The target was a lysozyme inhibitor LprI N-terminal domain-containing protein from an unclassified Bradyrhizobium, and the sequence may represent just one domain. Its site was an almost entirely helical surface of mixed polar and nonpolar residues.

Target sequence: MRQATSNAGAGSSANHRQVLSLAAGVALLAGVTTAHAQSTGIASCDDFLTKYDACVVSKVPEAQRAMYKTQIDQTRKAWVDMAKNPSTKATMDATCKQTLDATKASLTAYGCSF

Starting nanobody (VHH): QVQLVESGGGSVQAGGSLRLSCAASGNMYYFQAIGWFRQGPGKEREGVASIILLVSSTYYTDSVKGRFTISQDNAKNTIYLQMNSLKPEDTAMYFCAGQRTFREDLLLPRNYDYWGRGTQVTVSS

In silico complex, binder last:
């Protein structure tokens, strides 16, 4: 799916209205299914994907962003699928940590921090 | 699980060009890196070019730099090797290989666990 971020960009206050009592506020945040990326269920993998996506949005030139976003989305799909199989899941923490290291080296020219 | 299938091999005269394709049977991002390897008559298998898919970083052995280009096509789930200015010494069986867990060196055959069956390239003088 897509990002539903909020570009909420801050959001819509109004979606306007987001905006009920204290309990409603909490519930709205919990209940808003923005089009967030699916979790892999592996903390090191999810952390990496979140940081890489943020890097692409903030540091990569516009002309190249769509390509990197596609690569991130396809990687997330593959990792979600791998996490469903116990034998591939067992290697994913190490894989995602090593991918972080390789990605840091490759994206330093854009000024990304991990 | 995910298989790699090479195509595009053939015979050409020296100075010619070929494009090899490596099609993945599933999501190619199952692999952290994909590489092209070759084995000439009586020689050990050697790395030719590799790519880290997530960041599109490419690596080449010295003898092909400036002549060969590895690239990815996400829409076709395929990795290409464009081979230009071919020489008789480029004659070899060419293999596509995938690495699920990242391991340096990316041009070293023993760091790859998933292999295609190969496609023959023959360059005549």
């Amino acid at each position: 799916m897509r990002q539903a971020t909020s570009n909420a960009g801050a959001g819509s206050s109004a979606n306007h209205r987001q905006v009920l009592s204290l309990a409603a506020g909490v519930a709205l945040l919990a209940g808003v299914t923005t089009a967030h990326a699916q979790s892999t269920g592996i903390a090191s993998c999810d952390d990496f994907l979140t940081k890489y996506d943020a890097c692409v949005v903030s540091k990569v030139p516009e002309a190249q962003r769509a390509m990197y976003k596609t690569q991130i989305d396809q990687t997330r799909k593959a990792w979600v699928d791998m996490a469903k199989n116990p034998s591939t899941k067992a290697t994913m923490d190490a894989t995602c940590k090593q991918t972080l290291d390789a990605t840091k080296a490759s994206l330093t020219a854009y000024g990304c921090s991990f | 699980q995910v298989q790699l299938v090479e195509s595009g091999g053939g015979s050409v005269q020296a100075g010619g060009s070929l494009r090899l394709s490596c099609a993945a049977s599933g999501n190619m991002y199952y692999f952290q890196a994909i590489g092209w390897f070759r084995q000439g008559p009586g020689k050990e298998r050697e790395g030719v070019a590799s790519i880290i898919l997530l960041v599109s970083s490419t690596y080449y052995t010295d003898s092909v730099k400036g002549r060969f280009t590895i690239s990815q096509d996400n829409a076709k789930n395929t990795i290409y090797l464009q081979m230009n200015s071919l020489k008789p010494e480029d004659t070899a069986m060419y293999f596509c290989a995938g690495q699920r867990t990242f391991r340096e060196d990316l041009l070293l055959p023993r760091n790859y666990d998933y292999w295609g069956r190969g496609t023959q390239v023959t360059v005549s003088s």

All structures were predicted and all outcomes came from comparing the computed interfaces, so nothing was measured. Residues are numbered sequentially along each chain, without an antibody scheme. Each design was made from the incumbent, the best binder up to that point.

## Design 1: positions 28, 29 and 104

Met28→Ile/Tyr29→Phe/Glu104→Lys altered the binding loops CDR1 and CDR3. Of the old residues, only Tyr29 had steady contacts, with target Gln71, Gln74 and Thr75. The modelled interface improved, and all three edits were carried forward. Phe29 kept the same partners, while Ile28 and Lys104 made no steady contact. This comparison alone could not assign the credit.

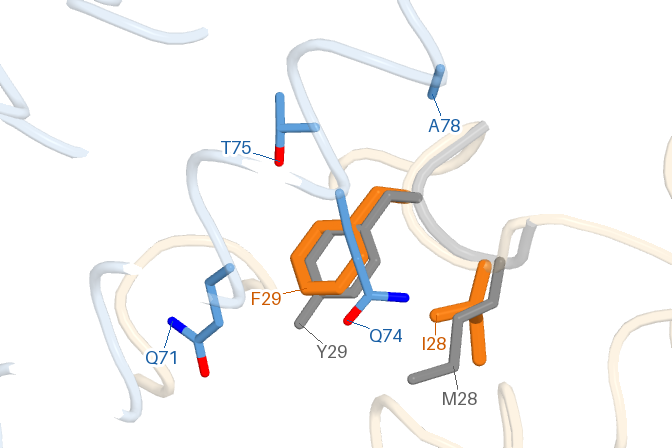
Tyr29→Phe and Met28→Ile near target Gln71, Gln74 and Thr75, with old side chains gray, new ones orange and target residues blue. Each close-up shows one of several predicted models, with close polar atoms joined by dashes; the text goes by what most predictions agree on, which may be fewer bonds.

## Design 2: positions 29, 56 and 101

Phe29→Leu/Ser56→His/Thr101→Ser replaced that ring along with two hydrogen-bonding residues, Ser56 (to target Gln71) and Thr101 (to target Thr95). The calculation strongly disfavored the combination. The nanobody could no longer be placed reliably, and no single edit could be blamed.

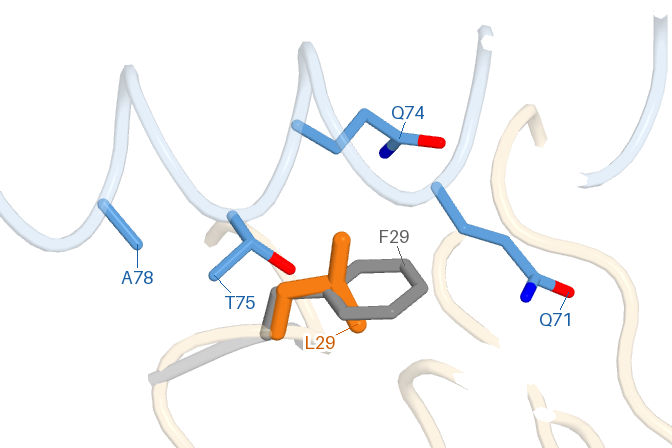
Phe29→Leu laid onto the earlier pose, beside target Gln71, Gln74 and Thr75.

## Design 3: position 29

Phe29→Tyr restored the hydroxyl on the ring lying against target Gln71, Gln74 and Thr75. The modelled interface deteriorated. Tyr29 lost the Gln71 contact, and binder Leu54 lost its backbone hydrogen bond to the same residue. The less polar phenylalanine had therefore probably contributed to the gain in design 1.

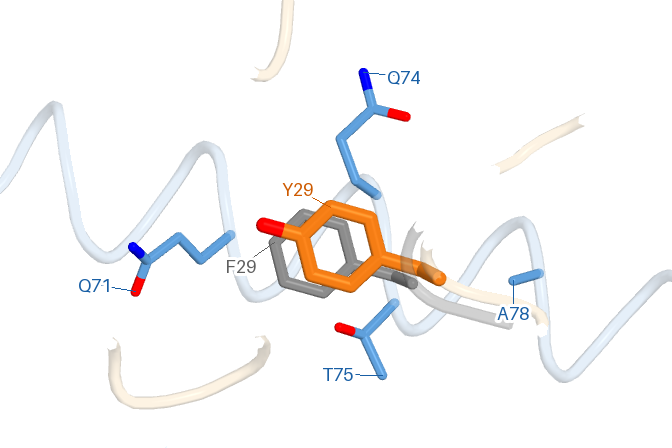
Phe29→Tyr with target Gln71, Gln74 and Thr75.

## Design 4: position 100

In CDR3, Arg100→Trp replaced a side chain that rested on target Met82 and hydrogen-bonded to target Thr91. Favored by the calculation, this design became the incumbent. Trp100 only grazed Met82, but binder Tyr30 gained packing against target Ala78 and Asp81 and a hydrogen bond to the latter. The benefit may thus have been indirect.

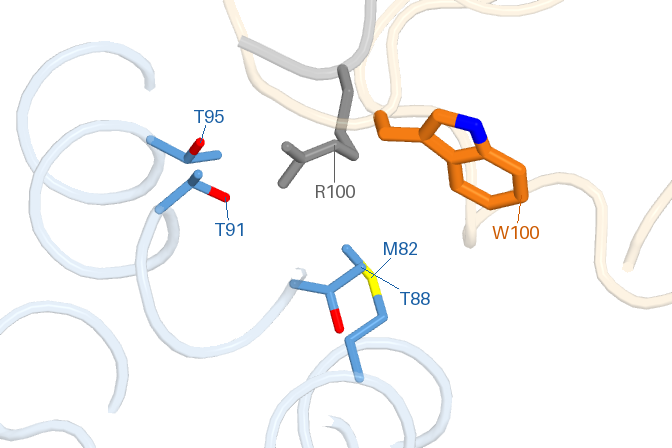
Arg100→Trp near target Met82, Thr88 and Thr91.

## Design 5: position 54

Leu54→Met changed a CDR2 residue nestled among target Phe48, Tyr52, Gln71, Ile72 and Thr75. The modelled interface deteriorated sharply. Methionine reached target Trp79 but stopped packing against Gln71 and Ile72, and binder Leu53 lost its backbone hydrogen bond to Gln71. Both side chains are hydrophobic, so leucine's branched shape probably mattered.

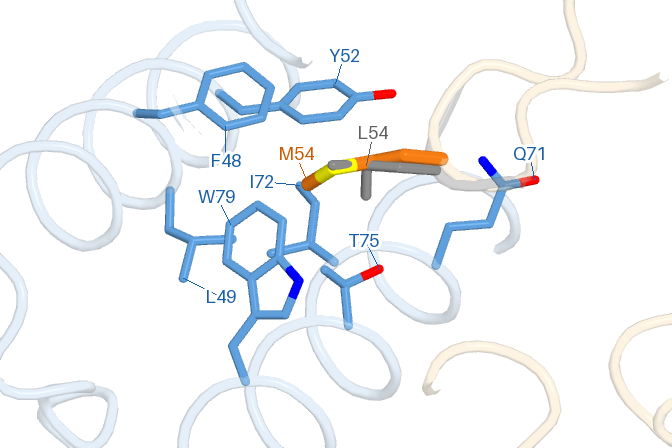
Leu54→Met among target Phe48, Tyr52, Ile72 and Trp79.

## Design 6: position 57

Ser57→Ile removed a CDR2 hydroxyl that hydrogen-bonded to target Ser106. The modelled interface improved greatly, and the edit was kept. Ile57 lay against target Thr103 and Leu107, while binder Leu54 gained contact with target Leu49. Covering nonpolar surface was probably worth more than the hydrogen bond, for which water can compete.

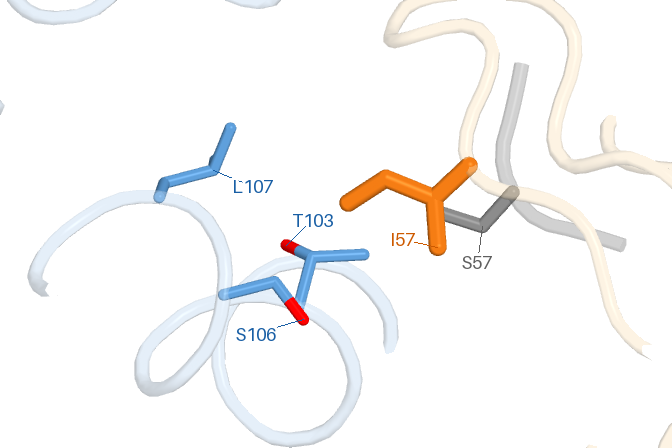
Ser57→Ile beside target Thr103, Ser106 and Leu107.

## Design 7: position 54

Leu54→Ser shortened the side chain that now touched target Phe48, Leu49, Tyr52, Ile72 and Thr75. This was disfavored by the calculation. Serine contacted only target Thr75 and Trp79, and was presumably too small and polar to fill the hydrophobic pocket.

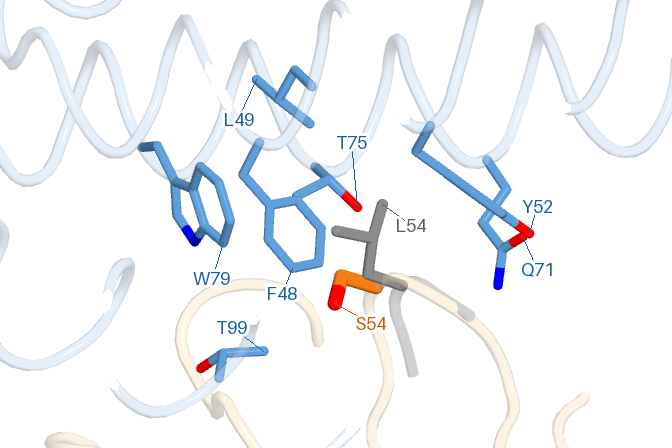
Leu54→Ser among target Phe48, Tyr52, Thr75 and Trp79.

## Design 8: position 102

Phe102→Tyr added a hydroxyl to the CDR3 ring covering target Thr95, Gln98, Thr99 and Ala102. The calculation favored the incumbent. Tyrosine kept those packing partners but lost the backbone hydrogen bond to Thr95, and binder Ile57 lost target Leu107. Accommodating the hydroxyl may have required a small, costly adjustment.

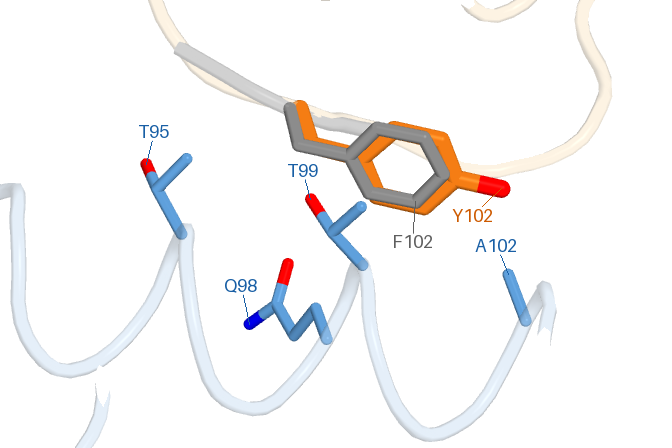
Phe102→Tyr against target Thr95, Gln98, Thr99 and Ala102.

## Design 9: position 29

Phe29→Glu put a negative charge where the ring met target Gln71, Gln74 and Thr75. A large deterioration of the modelled interface followed. Glutamate retained only Gln74, and binder Asn27, Leu54 and Ser56 lost hydrogen bonds to this stretch of the target. The ring's packing seemed to support the surrounding polar contacts.

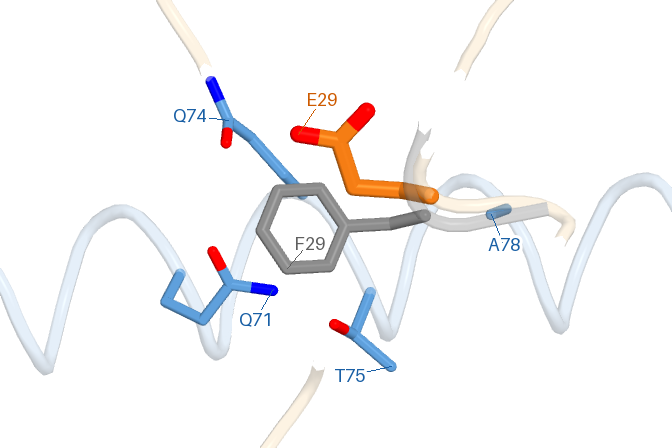
Phe29→Glu near target Gln71, Gln74 and Thr75.

## Design 10: position 54

Leu54→Phe brought a ring into the pocket lined by target Phe48, Leu49, Tyr52, Ile72 and Thr75. It was heavily disfavored by the calculation. The pose shifted, and Phe54 exchanged packing against Leu49, Tyr52 and Ile72 for target Trp79 and Thr99. Since serine had cost less, an ill-fitting large side chain appeared more disruptive than a small one.

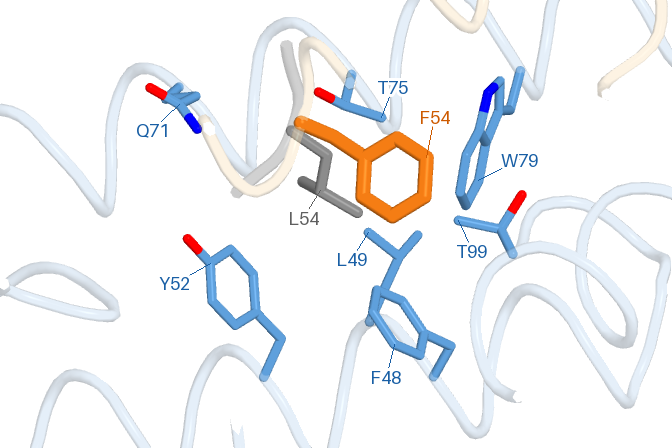
Leu54→Phe among target Phe48, Thr75, Trp79 and Thr99.

## Design 11: position 101

Thr101→Ser took a methyl group from a CDR3 residue now resting against target Thr91. The modelled interface was about as good as before, and the incumbent stayed. Serine hydrogen-bonded to Thr91 instead, apparently an even trade.

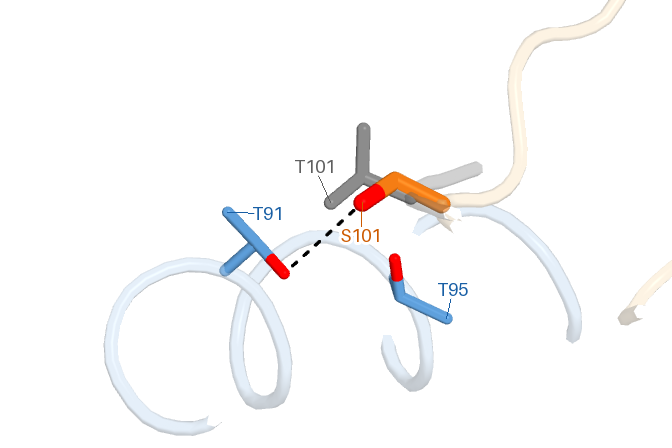
Thr101→Ser beside target Thr91 and Thr95.

## Design 12: position 55

Val55→Asn introduced an amide where CDR2 touched target Tyr52 and Leu107. The modelled interface deteriorated severely. Asparagine formed a hydrogen bond to target Thr103 but gave up both of valine's contacts, and binder Ile57 lost its packing against Thr103. The new bond probably could not repay the lost hydrophobic contact.

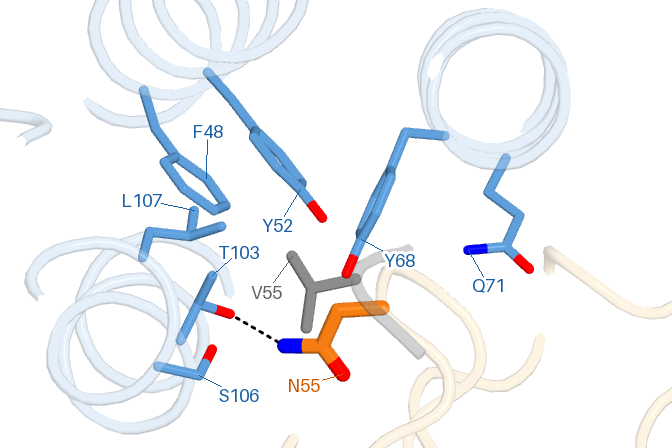
Val55→Asn with target Tyr52, Thr103 and Leu107.

## Design 13: position 103

Arg103→Leu replaced a CDR3 residue that merely brushed target Gln98. The calculation disfavored it. Leucine settled against target Thr99 and Ala102, but binder Phe102 lost its contacts with target Thr95 and Thr99. The two neighbors seemed to compete for one surface.

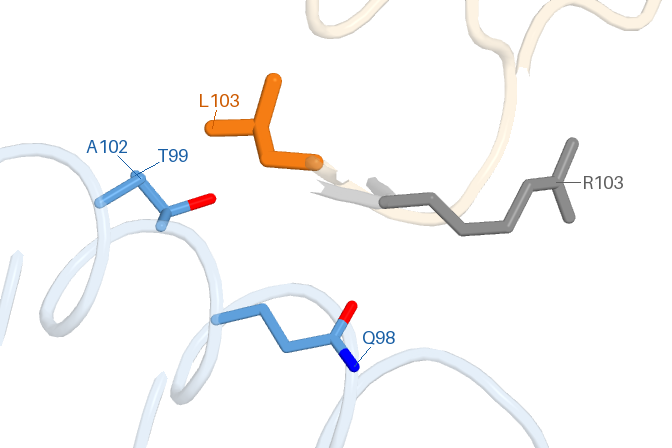
Arg103→Leu near target Gln98, Thr99 and Ala102.

## Design 14: position 59

Tyr59→His changed a CDR2 residue in glancing contact with target Ala102. The calculation showed no clear preference, so tyrosine was retained. Histidine had no steady partner, suggesting that this position contributed little.

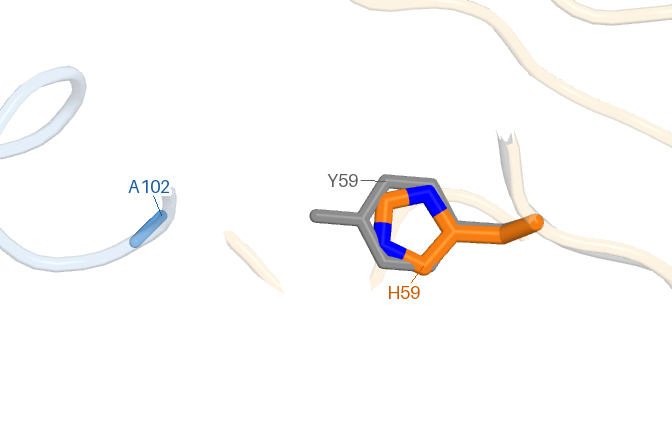
Tyr59→His near target Ala102.

## Design 15: position 29

Phe29→Ile substituted a branched aliphatic side chain for the ring on target Gln71, Gln74 and Thr75. The design was strongly disfavored by the calculation. No dependable pose emerged, so contacts could not explain the result, although hydrophobicity alone appeared insufficient here.

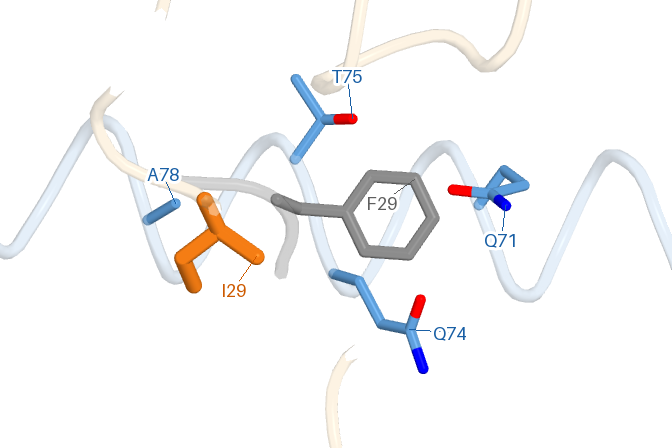
Phe29→Ile with target Gln71, Gln74 and Thr75.

## Design 16: position 102

Phe102→Asp swapped the ring spanning target Thr95, Gln98, Thr99 and Ala102 for a short acid. The modelled interface deteriorated drastically, leaving the nanobody's placement uncertain. Aspartate offers little packing surface and is costly to remove from water, and both factors may have contributed.

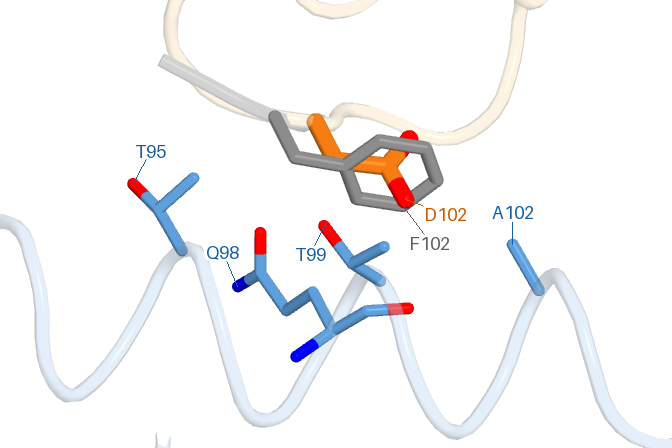
Phe102→Asp with target Thr95, Gln98, Thr99 and Ala102.

## Design 17: position 27

Asn27→Arg lengthened a CDR1 residue that hydrogen-bonded to the backbone of target Gln74. The modelled interface held roughly level, and the edit was not adopted. Arginine also hydrogen-bonded to Gln74 and touched target Ala78, so either residue could apparently serve.

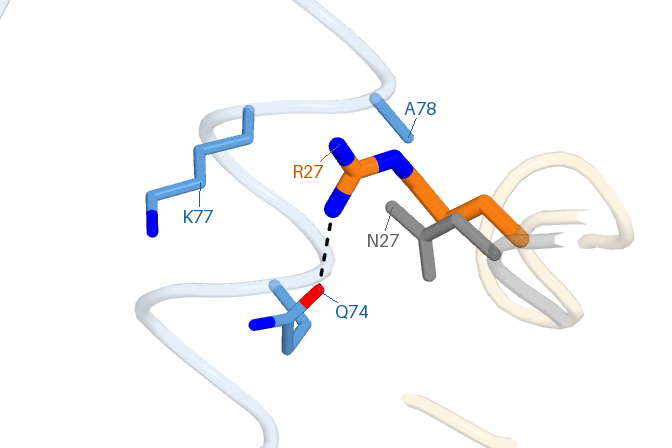
Asn27→Arg near target Gln74, Lys77 and Ala78.

## The resulting nanobody

Design 6 was the best overall, carrying Met28→Ile/Tyr29→Phe/Ser57→Ile/Arg100→Trp/Glu104→Lys. Its interface was confidently predicted and greatly improved over the start.

Final sequence: QVQLVESGGGSVQAGGSLRLSCAASGNIFYFQAIGWFRQGPGKEREGVASIILLVSITYYTDSVKGRFTISQDNAKNTIYLQMNSLKPEDTAMYFCAGQWTFRKDLLLPRNYDYWGRGTQVTVSS

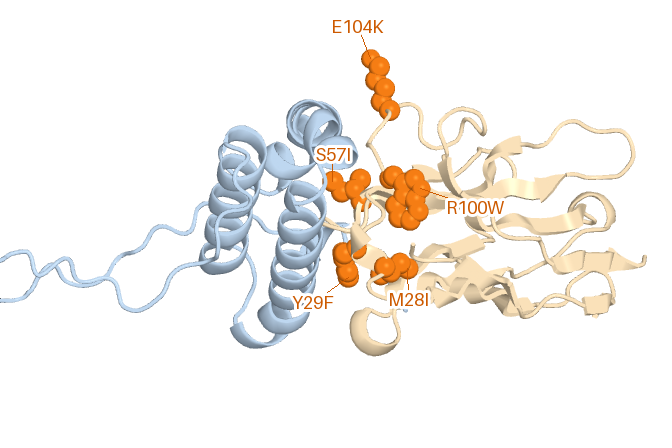
The final complex, with the target pale blue, the binder pale orange and side chains that differ from the start as orange spheres.

The predictions favored a binder with closely fitted nonpolar side chains on all three loops. These were phenylalanine at 29 against target Gln71, Gln74 and Thr75; leucine at 54 in the pocket around target Phe48 and Ile72; valine at 55 and isoleucine at 57 over target Leu107; and phenylalanine at 102 along target Thr95 to Ala102. Tryptophan was preferred to arginine at 100, perhaps indirectly. Hydrogen bonds accompanied this packing, including those from binder Ser56 and framework residues Gln72 and Asn74 to target Gln71.

Binder positions 27, 59 and 101 tolerated the single substitutions tried. The predictions argued against ring hydroxyls or acids at 29 and 102, polar replacements at 54 and 55, and leucine at 103 beside Phe102. They also disfavored hydrophobic residues of a different shape, namely isoleucine at 29 and methionine or phenylalanine at 54.